Designing a minibinder against a bacterial four-helix bundle protein

An arginine stands out at this site on the target, a bacterial four-helix bundle protein. It projects from a helix and meets a phenylalanine, an aspartate and a glutamate of the 66-residue starting minibinder.

Target sequence: MTPNELSDRLWHFAARVAKVVDALPDTRTGRHVAGQLIRCGTAAAPNYDEGRVAESRSDFAHKINIALKELVETEGWLKFIVIADLLSKKRLSRVGDECRQLCKILSSSVATSKGRKPTESPESQQRTTTNVPGVGGAAELIY

Starting binder: MLTDEEKFEILIENLFEFFKKEYGESGAYVDVQFYYQFPTFEALVKEVRKDKDEAGFDVEELLKNI

Structure prediction before any mutation:
């Protein structure tokens, strides 16, 4: 994966988070979550792009760690939206999956570890594939 | 004779294989991305030499086929 491909993926993720933000209810809780989520959900991409022009490996690692922290917070708010029933779990399934994948990509980097040779982290091989055929009426936007 | 661009791409590939062997495939995709910013093969080699001790590079091995 090239830097341009990862940057595009992070910016597309930011745009999808912005759609989630605009869909939140106009309630006190919805407005609070919208403010938090728009900040963290759009912050990973620019921090990664700053890392692309870092002056050193340590500056690169710093920017990757910032981008990762923003994605971790974004994942937390997406979970809260489902727990608090602000939007349905179905509507957030794809953006939530992308958030998790981006977190895995950034957290597995040697630039985020302190060791010279990190232990290879075997990802769980347990795949859960859910094929839900599109059935029914007015299109519900899945983010 | 290899062009500057061809030498650059070979060194990037060798860096990717180094990171994959030492630290695992998932991290190698990200760690190699720092090195794409260098505009020429010479600039890339200069940075690889600079990072030798921190990254644990064997610079002669990274350049073996270039």
């Amino acid at each position: 994966m090239t830097p341009n491909e990862l940057s595009d993926r992070l910016w597309h993720f930011a745009a999808r988070v912005a759609k989630v933000v605009d869909a939140l209810p106009d309630t006190r809780t919805g407005r609070h979550v919208a403010g938090q989520l728009i900040r963290c959900g759009t912050a990973a991409a620019p921090n990664y792009d700053e890392g692309r022009v870092a002056e050193s490996r340590s500056d690169f690692a710093h920017k990757i760690n910032i981008a990762l922290k923003e994605l971790v917070e974004t994942e937390g708010w997406l979970k809260f939206i489902v727990i608090a029933d602000l939007l349905s779990k179905k509507r957030l399934s794809r953006v939530g999956d992308e958030c998790r994948q981006l977190c895995k990509i950034l957290s597995s980097s040697v630039a985020t570890s302190k060791g010279r040779k990190p232990t290879e982290s075997p990802e769980s091989q347990q795949r859960t594939t859910t094929n839900v055929p599109g059935v029914g009426g007015a299109a519900e936007l899945i983010y | 004779m290899l062009t500057d661009e061809e030498k650059f791409e070979i060194l990037i590939e060798n860096l990717f294989e180094f990171f994959k062997k030492e630290y695992g495939e998932s991290g190698a995709y990200v760690d190699v991305q720092f090195y794409y910013q260098f505009p020429t093969f010479e600039a890339l080699v200069k940075e690889v030499r600079k990072d030798k001790d921190e990254a644990g590079f064997d610079v002669e091995e990274l350049l073996k086929n270039i």

Every structure and every change in binding described here comes from computation, not experiment. Each round tests substitutions in the binder against the reference, the best design so far. Residues belong to the binder unless marked as the target's.

1. F34, on helix 2, rests against target A54, S56, R57 and F60. What does F34→M do?

Prediction: It comes out behind the starting design, which remains the reference. No reliable binding pose emerges, perhaps because the ring helps seat this version of the binder.

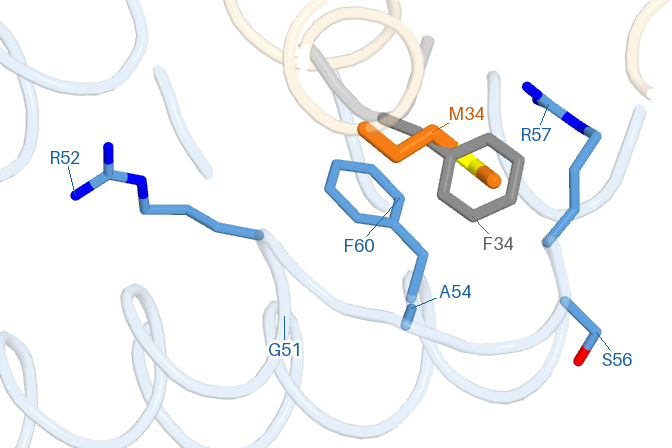
F34→M near target A54, S56, R57 and F60, with the old side chain gray, the new one orange and target residues blue. Dashes in these pictures mark polar contacts in a single prediction; the text counts only contacts that most of the models share.

2. On helix 2, S26 grazes target S108, Y29 touches target M1, and F34 covers target A54, S56, R57 and F60. On helix 3, K50 brushes target E55. How does S26→D/Y29→F/F34→M/K50→E fare?

Prediction: It scores above the reference and replaces it. D26 meets target I105, F29 spreads over target M1, T2 and L6, and M34 lies against target S56, R57 and F60, while E50 finds no lasting partner. D31 gains a salt bridge and a backbone hydrogen bond to target R57, although G27 and Q33 lose hydrogen bonds and V30 leaves target F60. No single substitution can take the credit, but methionine's effect at 34 seems to depend on its company.

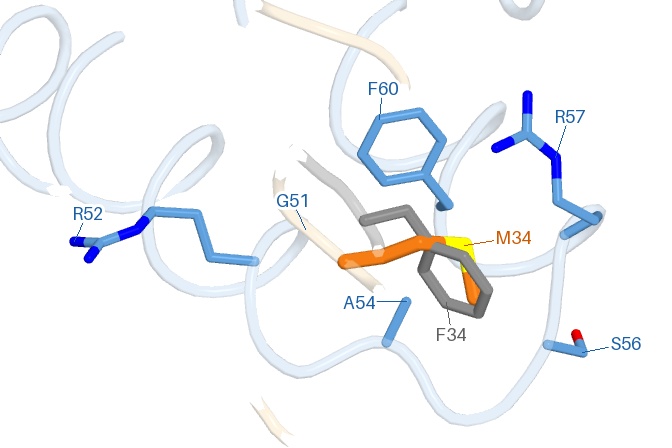
F34→M beside target S56, R57 and F60.

3. A55, on helix 3, has no persistent contact with the target. What follows from A55→V?

Prediction: The predicted effect is positive, and V55 is carried forward. Both V55 and D31 now press against target R57, while Y23 leaves target K117. The larger nonpolar side chain probably helps hold the arginine in place.

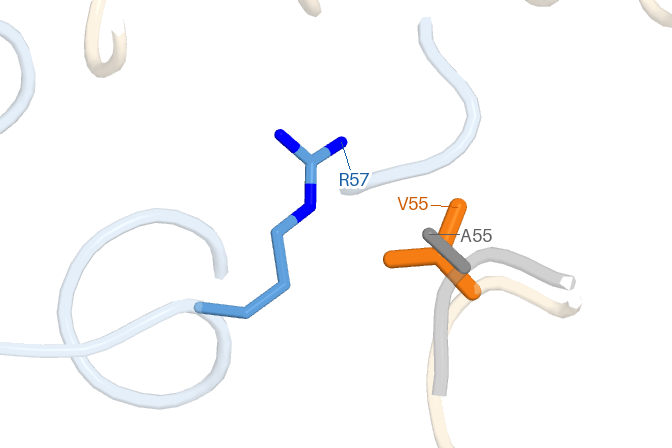
A55→V beside target R57.

4. V30, on helix 2, nestles among target I64, I105, L106 and S109. What is the effect of V30→T?

Prediction: A large predicted loss, with no dependable pose. Threonine is about valine's size, so the likely cost is placing a hydroxyl in a mostly hydrophobic patch.

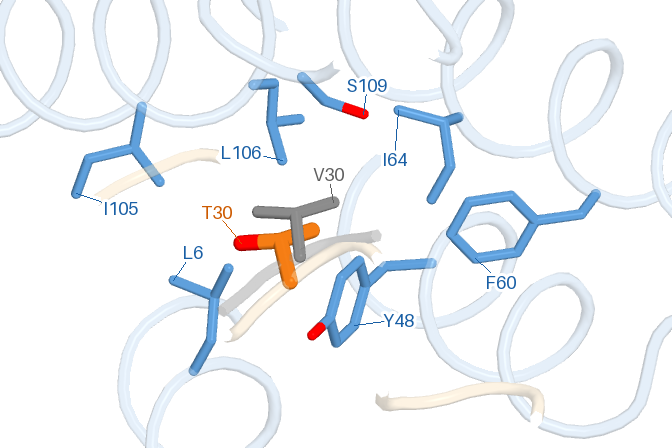
V30→T overlaid on the reference pose, with target I64, I105, L106 and S109.

5. Y35, on helix 2, only skims target R57. How does Y35→E compare?

Prediction: It scores far below the reference and cannot be placed with confidence. So light a contact does not explain this; the tyrosine may support the binder's own fold.

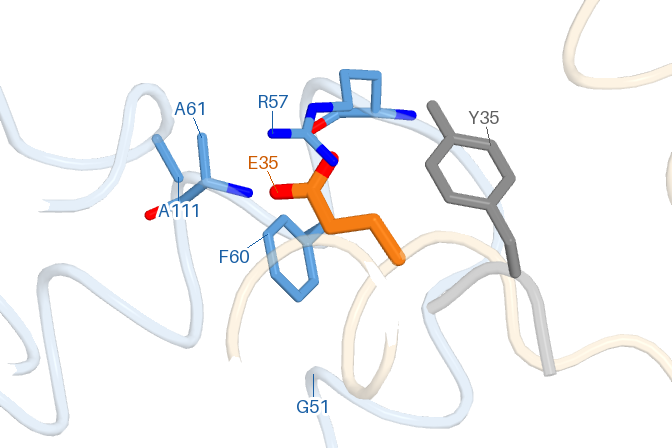
Y35→E overlaid on the reference pose, near target R57 and F60.

6. What happens when V30→L puts leucine where valine meets target I64, I105, L106 and S109?

Prediction: It is predicted to weaken binding greatly, leaving the pose uncertain. Leucine is hydrophobic but longer and differently branched. Together with round 4, this suggests that the patch selects for both shape and nonpolar character.

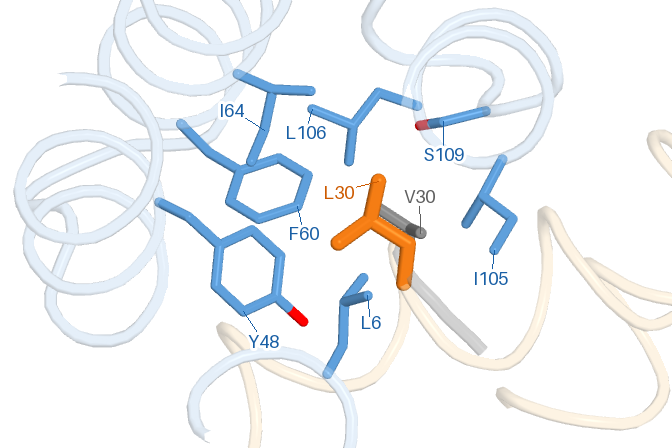
V30→L overlaid on the reference pose, among target I64, I105, L106 and S109.

7. Q33, on helix 2, leans on target P3. Does Q33→E help or hurt?

Prediction: The predicted effect is strongly negative, and no convincing complex forms. The shape hardly changes, so the new charge or the loss of the amide's hydrogen-bond donor may be responsible.

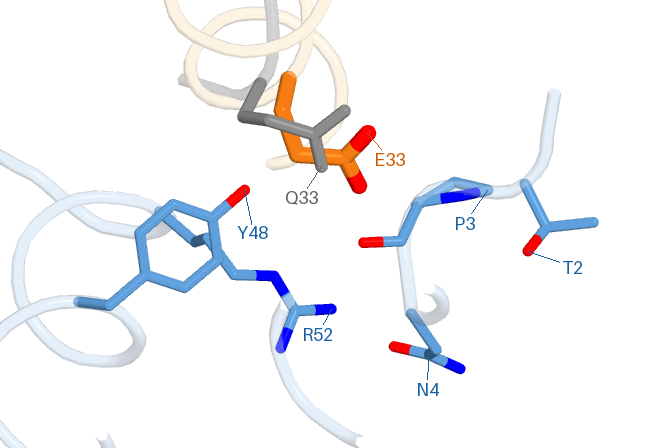
Q33→E overlaid on the reference pose, near target P3, Y48 and R52.

8. G27, on helix 2, lightly contacts target S108 and S109. What does G27→H bring?

Prediction: It comes out far behind, without a settled pose. There may be no room for a ring where the backbones approach each other.

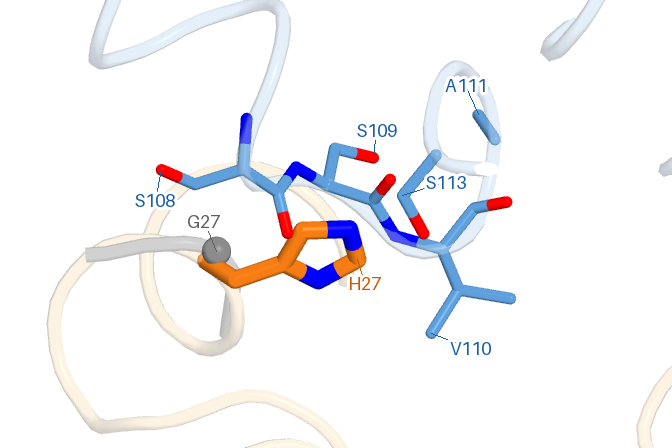
G27→H overlaid on the reference pose, beside target S108 and S109.

9. How does Y35→P fare, replacing the tyrosine that brushes target R57?

Prediction: The predicted loss is large, and the binder has no reliable placement. Proline lacks the backbone NH that a helix uses for hydrogen bonding, so it plausibly distorts helix 2.

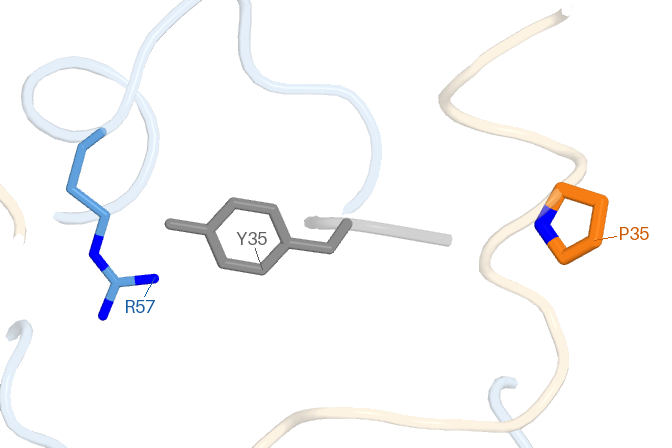
Y35→P overlaid on the reference pose, with target R57.

10. M34 lies against target S56, R57 and F60. What comes of M34→W?

Prediction: It scores far below the reference. W34 keeps those partners and adds target A54, but the binder shifts. Q33 gains hydrogen bonds to target M1 and Y48, while target R57 loses its packing with F19 and D31 and its hydrogen bond to the D31 backbone. The bulky ring seems to win contacts at the expense of more valuable ones around the arginine.

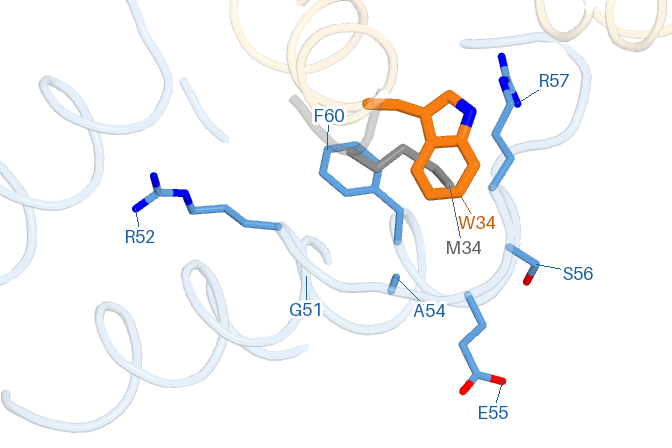
M34→W with target A54, S56, R57 and F60.

11. G27 sits just within reach of target S108 and S109. What about G27→N?

Prediction: Binding is predicted to weaken sharply, with no trustworthy pose. Asparagine is smaller than histidine yet also fares badly, suggesting a need for glycine's tiny size or backbone freedom.

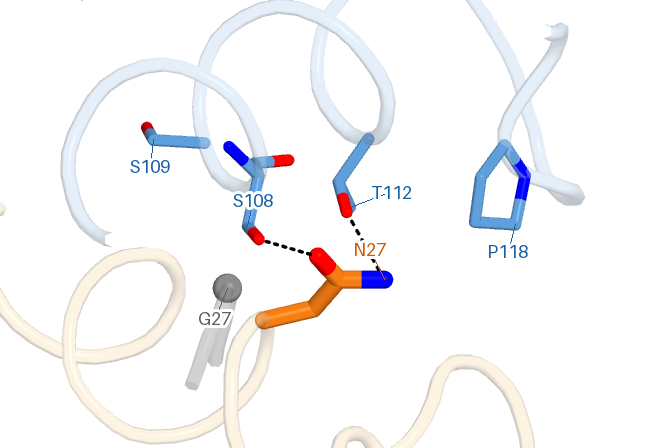
G27→N near target S108 and S109.

12. Y23, on helix 1, rests on target V110. Where does Y23→S leave the design?

Prediction: Far ahead in the prediction, making it the new reference. S23 contacts target S109, and the G27 backbone regains its hydrogen bond to target S108, although D31 loses one to target S109. Removing the large ring may let this region settle more snugly.

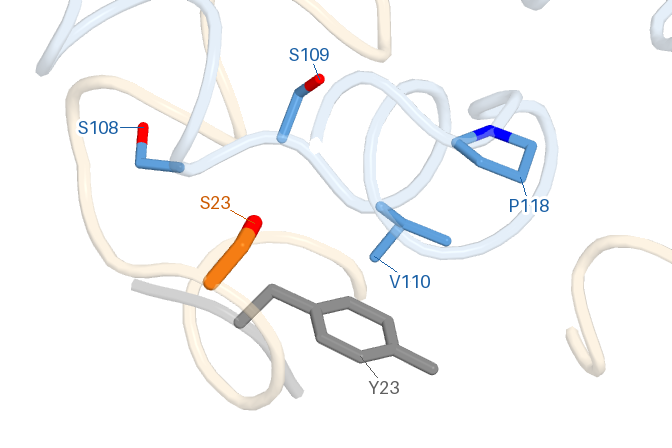
Y23→S with target S108, S109 and V110.

13. Q37, on helix 2, touches target V53 and hydrogen-bonds to the backbone of target A54. What does Q37→G do?

Prediction: It brings a large predicted loss. G37 makes no lasting contact, and new packing of Q33 against target Y48 and R52 does not compensate. Glycine probably both removes an anchor and loosens the helix.

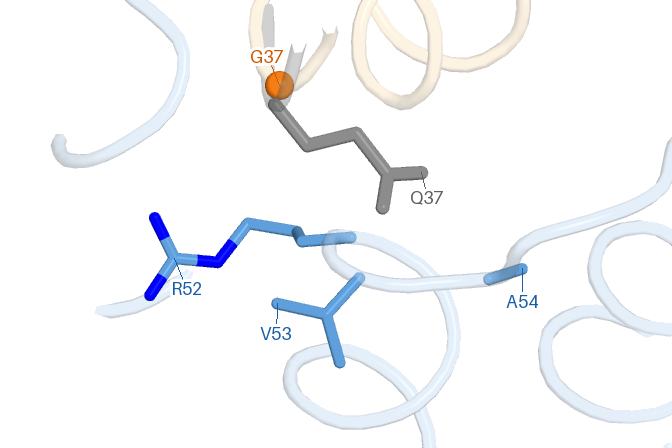
Q37→G beside target R52, V53 and A54.

14. D51, on helix 3, lies against target R57. How much does D51→N matter?

Prediction: The variant falls far behind, and its pose is unresolved. Asparagine keeps the size but drops the charge, so attraction to the arginine probably matters even without a modelled salt bridge.

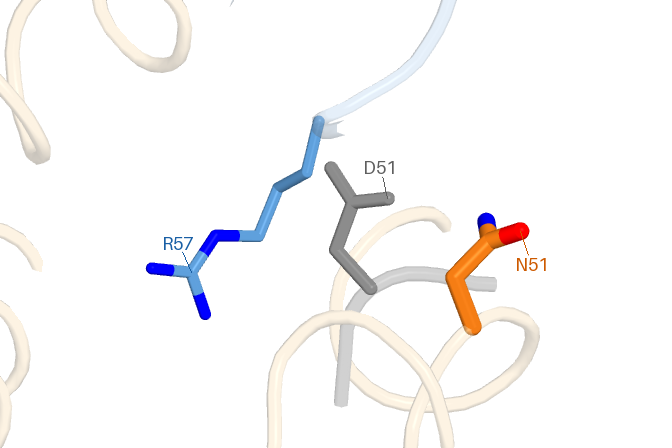
D51→N beside target R57.

15. E22, on helix 1, contacts target V110. What results from E22→Y?

Prediction: It scores about level with the reference and is not kept. Y22 and F18 reach target P118, while S23 trades its contact with target S109 for hydrogen bonds to the backbone of target S108 and V110. Gains and losses apparently cancel.

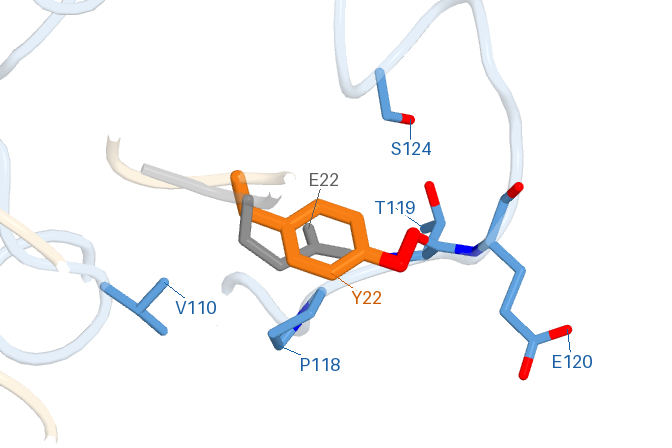
E22→Y near target V110 and P118, with the reference binder overlaid on the variant's pose.

16. D31, on helix 2, forms a salt bridge and a backbone hydrogen bond with target R57, touches target S109 and V110, and hydrogen-bonds to the backbone of target V110 and A111. What is the effect of D31→P?

Prediction: The predicted effect is heavily negative, with no credible pose. Proline removes the carboxylate linking two parts of the site and may also bend the helix.

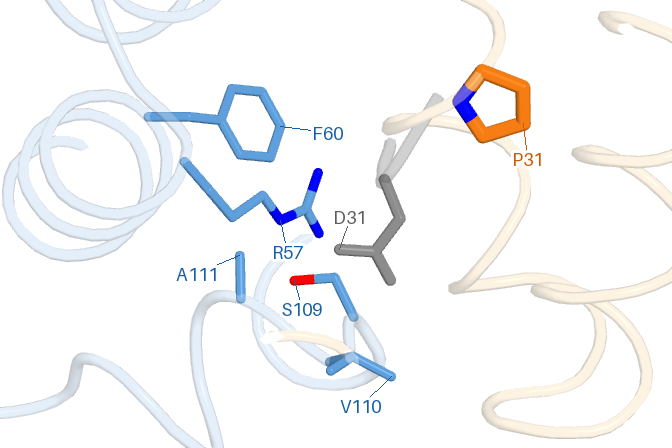
D31→P overlaid on the reference pose, with target R57, S109, V110 and A111.

17. M34 meets target S56, R57 and F60, and Q37 meets target V53 and A54. On helix 3, E54 and V55 flank target R57, with E54 also hydrogen-bonding to target S58 and K114. How does M34→Q/Q37→Y/E54→H/V55→E fare?

Prediction: It comes out far behind and finds no clear placement. Lost nonpolar packing, hydrogen bonds or negative charge could each contribute, but their effects cannot be separated.

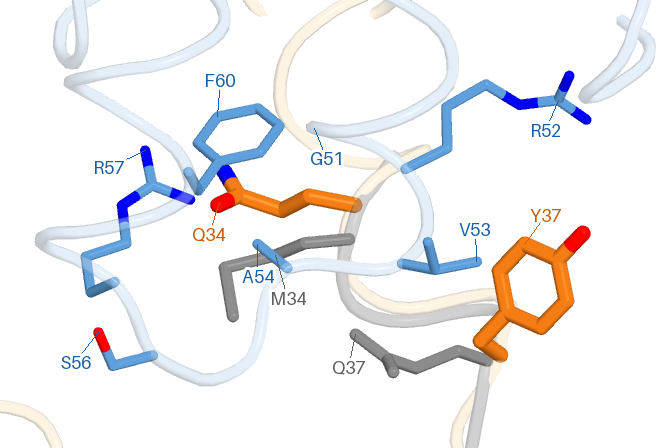
M34→Q/Q37→Y overlaid on the reference pose, near target V53, A54, R57 and F60.

18. D26 touches target I105, Q37 holds target V53 and A54, and D31 and E54 both engage target R57, among other partners. What does D26→N/D31→Y/Q37→D/E54→K do?

Prediction: It is predicted to weaken binding severely, and the pose is in doubt. Replacing the acids beside the arginine with a ring and a positive charge is a plausible cause, though no substitution is isolated.

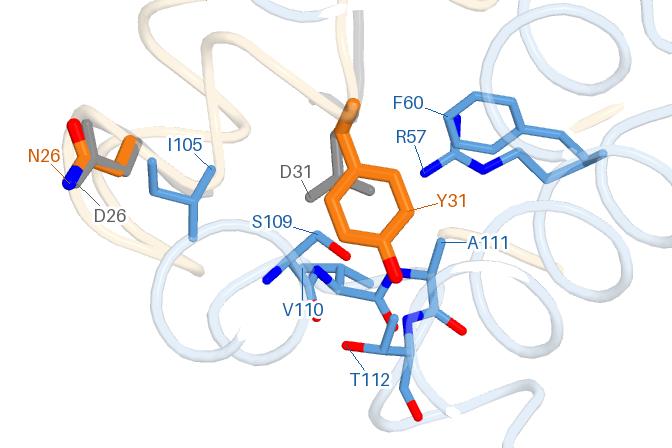
D26→N/D31→Y overlaid on the reference pose, near target R57, I105 and V110.

The best design overall comes from round 12 and carries Y23→S/S26→D/Y29→F/F34→M/K50→E/A55→V. It finishes far ahead of the start in the prediction, with a confidently modelled interface.

Final binder: MLTDEEKFEILIENLFEFFKKESGEDGAFVDVQMYYQFPTFEALVKEVREDKDEVGFDVEELLKNI

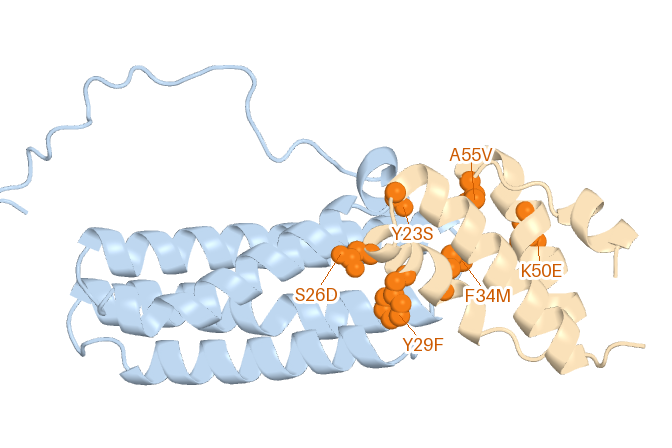
The whole final complex, with the target pale blue, the binder pale orange and side chains that differ from the start as orange spheres.

The predictions favor a binder that surrounds target R57 with both acidic side chains (D31, D51 and E54) and nonpolar ones (F19, M34 and V55). D31 also ties that cluster to the backbone of target V110 and A111. Beside target S108 and S109 they favor small residues, serine at 23 and glycine at 27. Along helix 2 they favor valine at 30 for the hydrophobic patch around target L106, glutamine at 33 and 37, and tyrosine at 35. F29 covers the target's N-terminus, although its benefit is not isolated, and position 22 accepts either glutamate or tyrosine.

The predictions argue against neutralizing D51, adding charge at 33 or 35, making 30 polar or larger, crowding 27, putting tryptophan at 34, trimming 37 to glycine, or introducing proline into helix 2.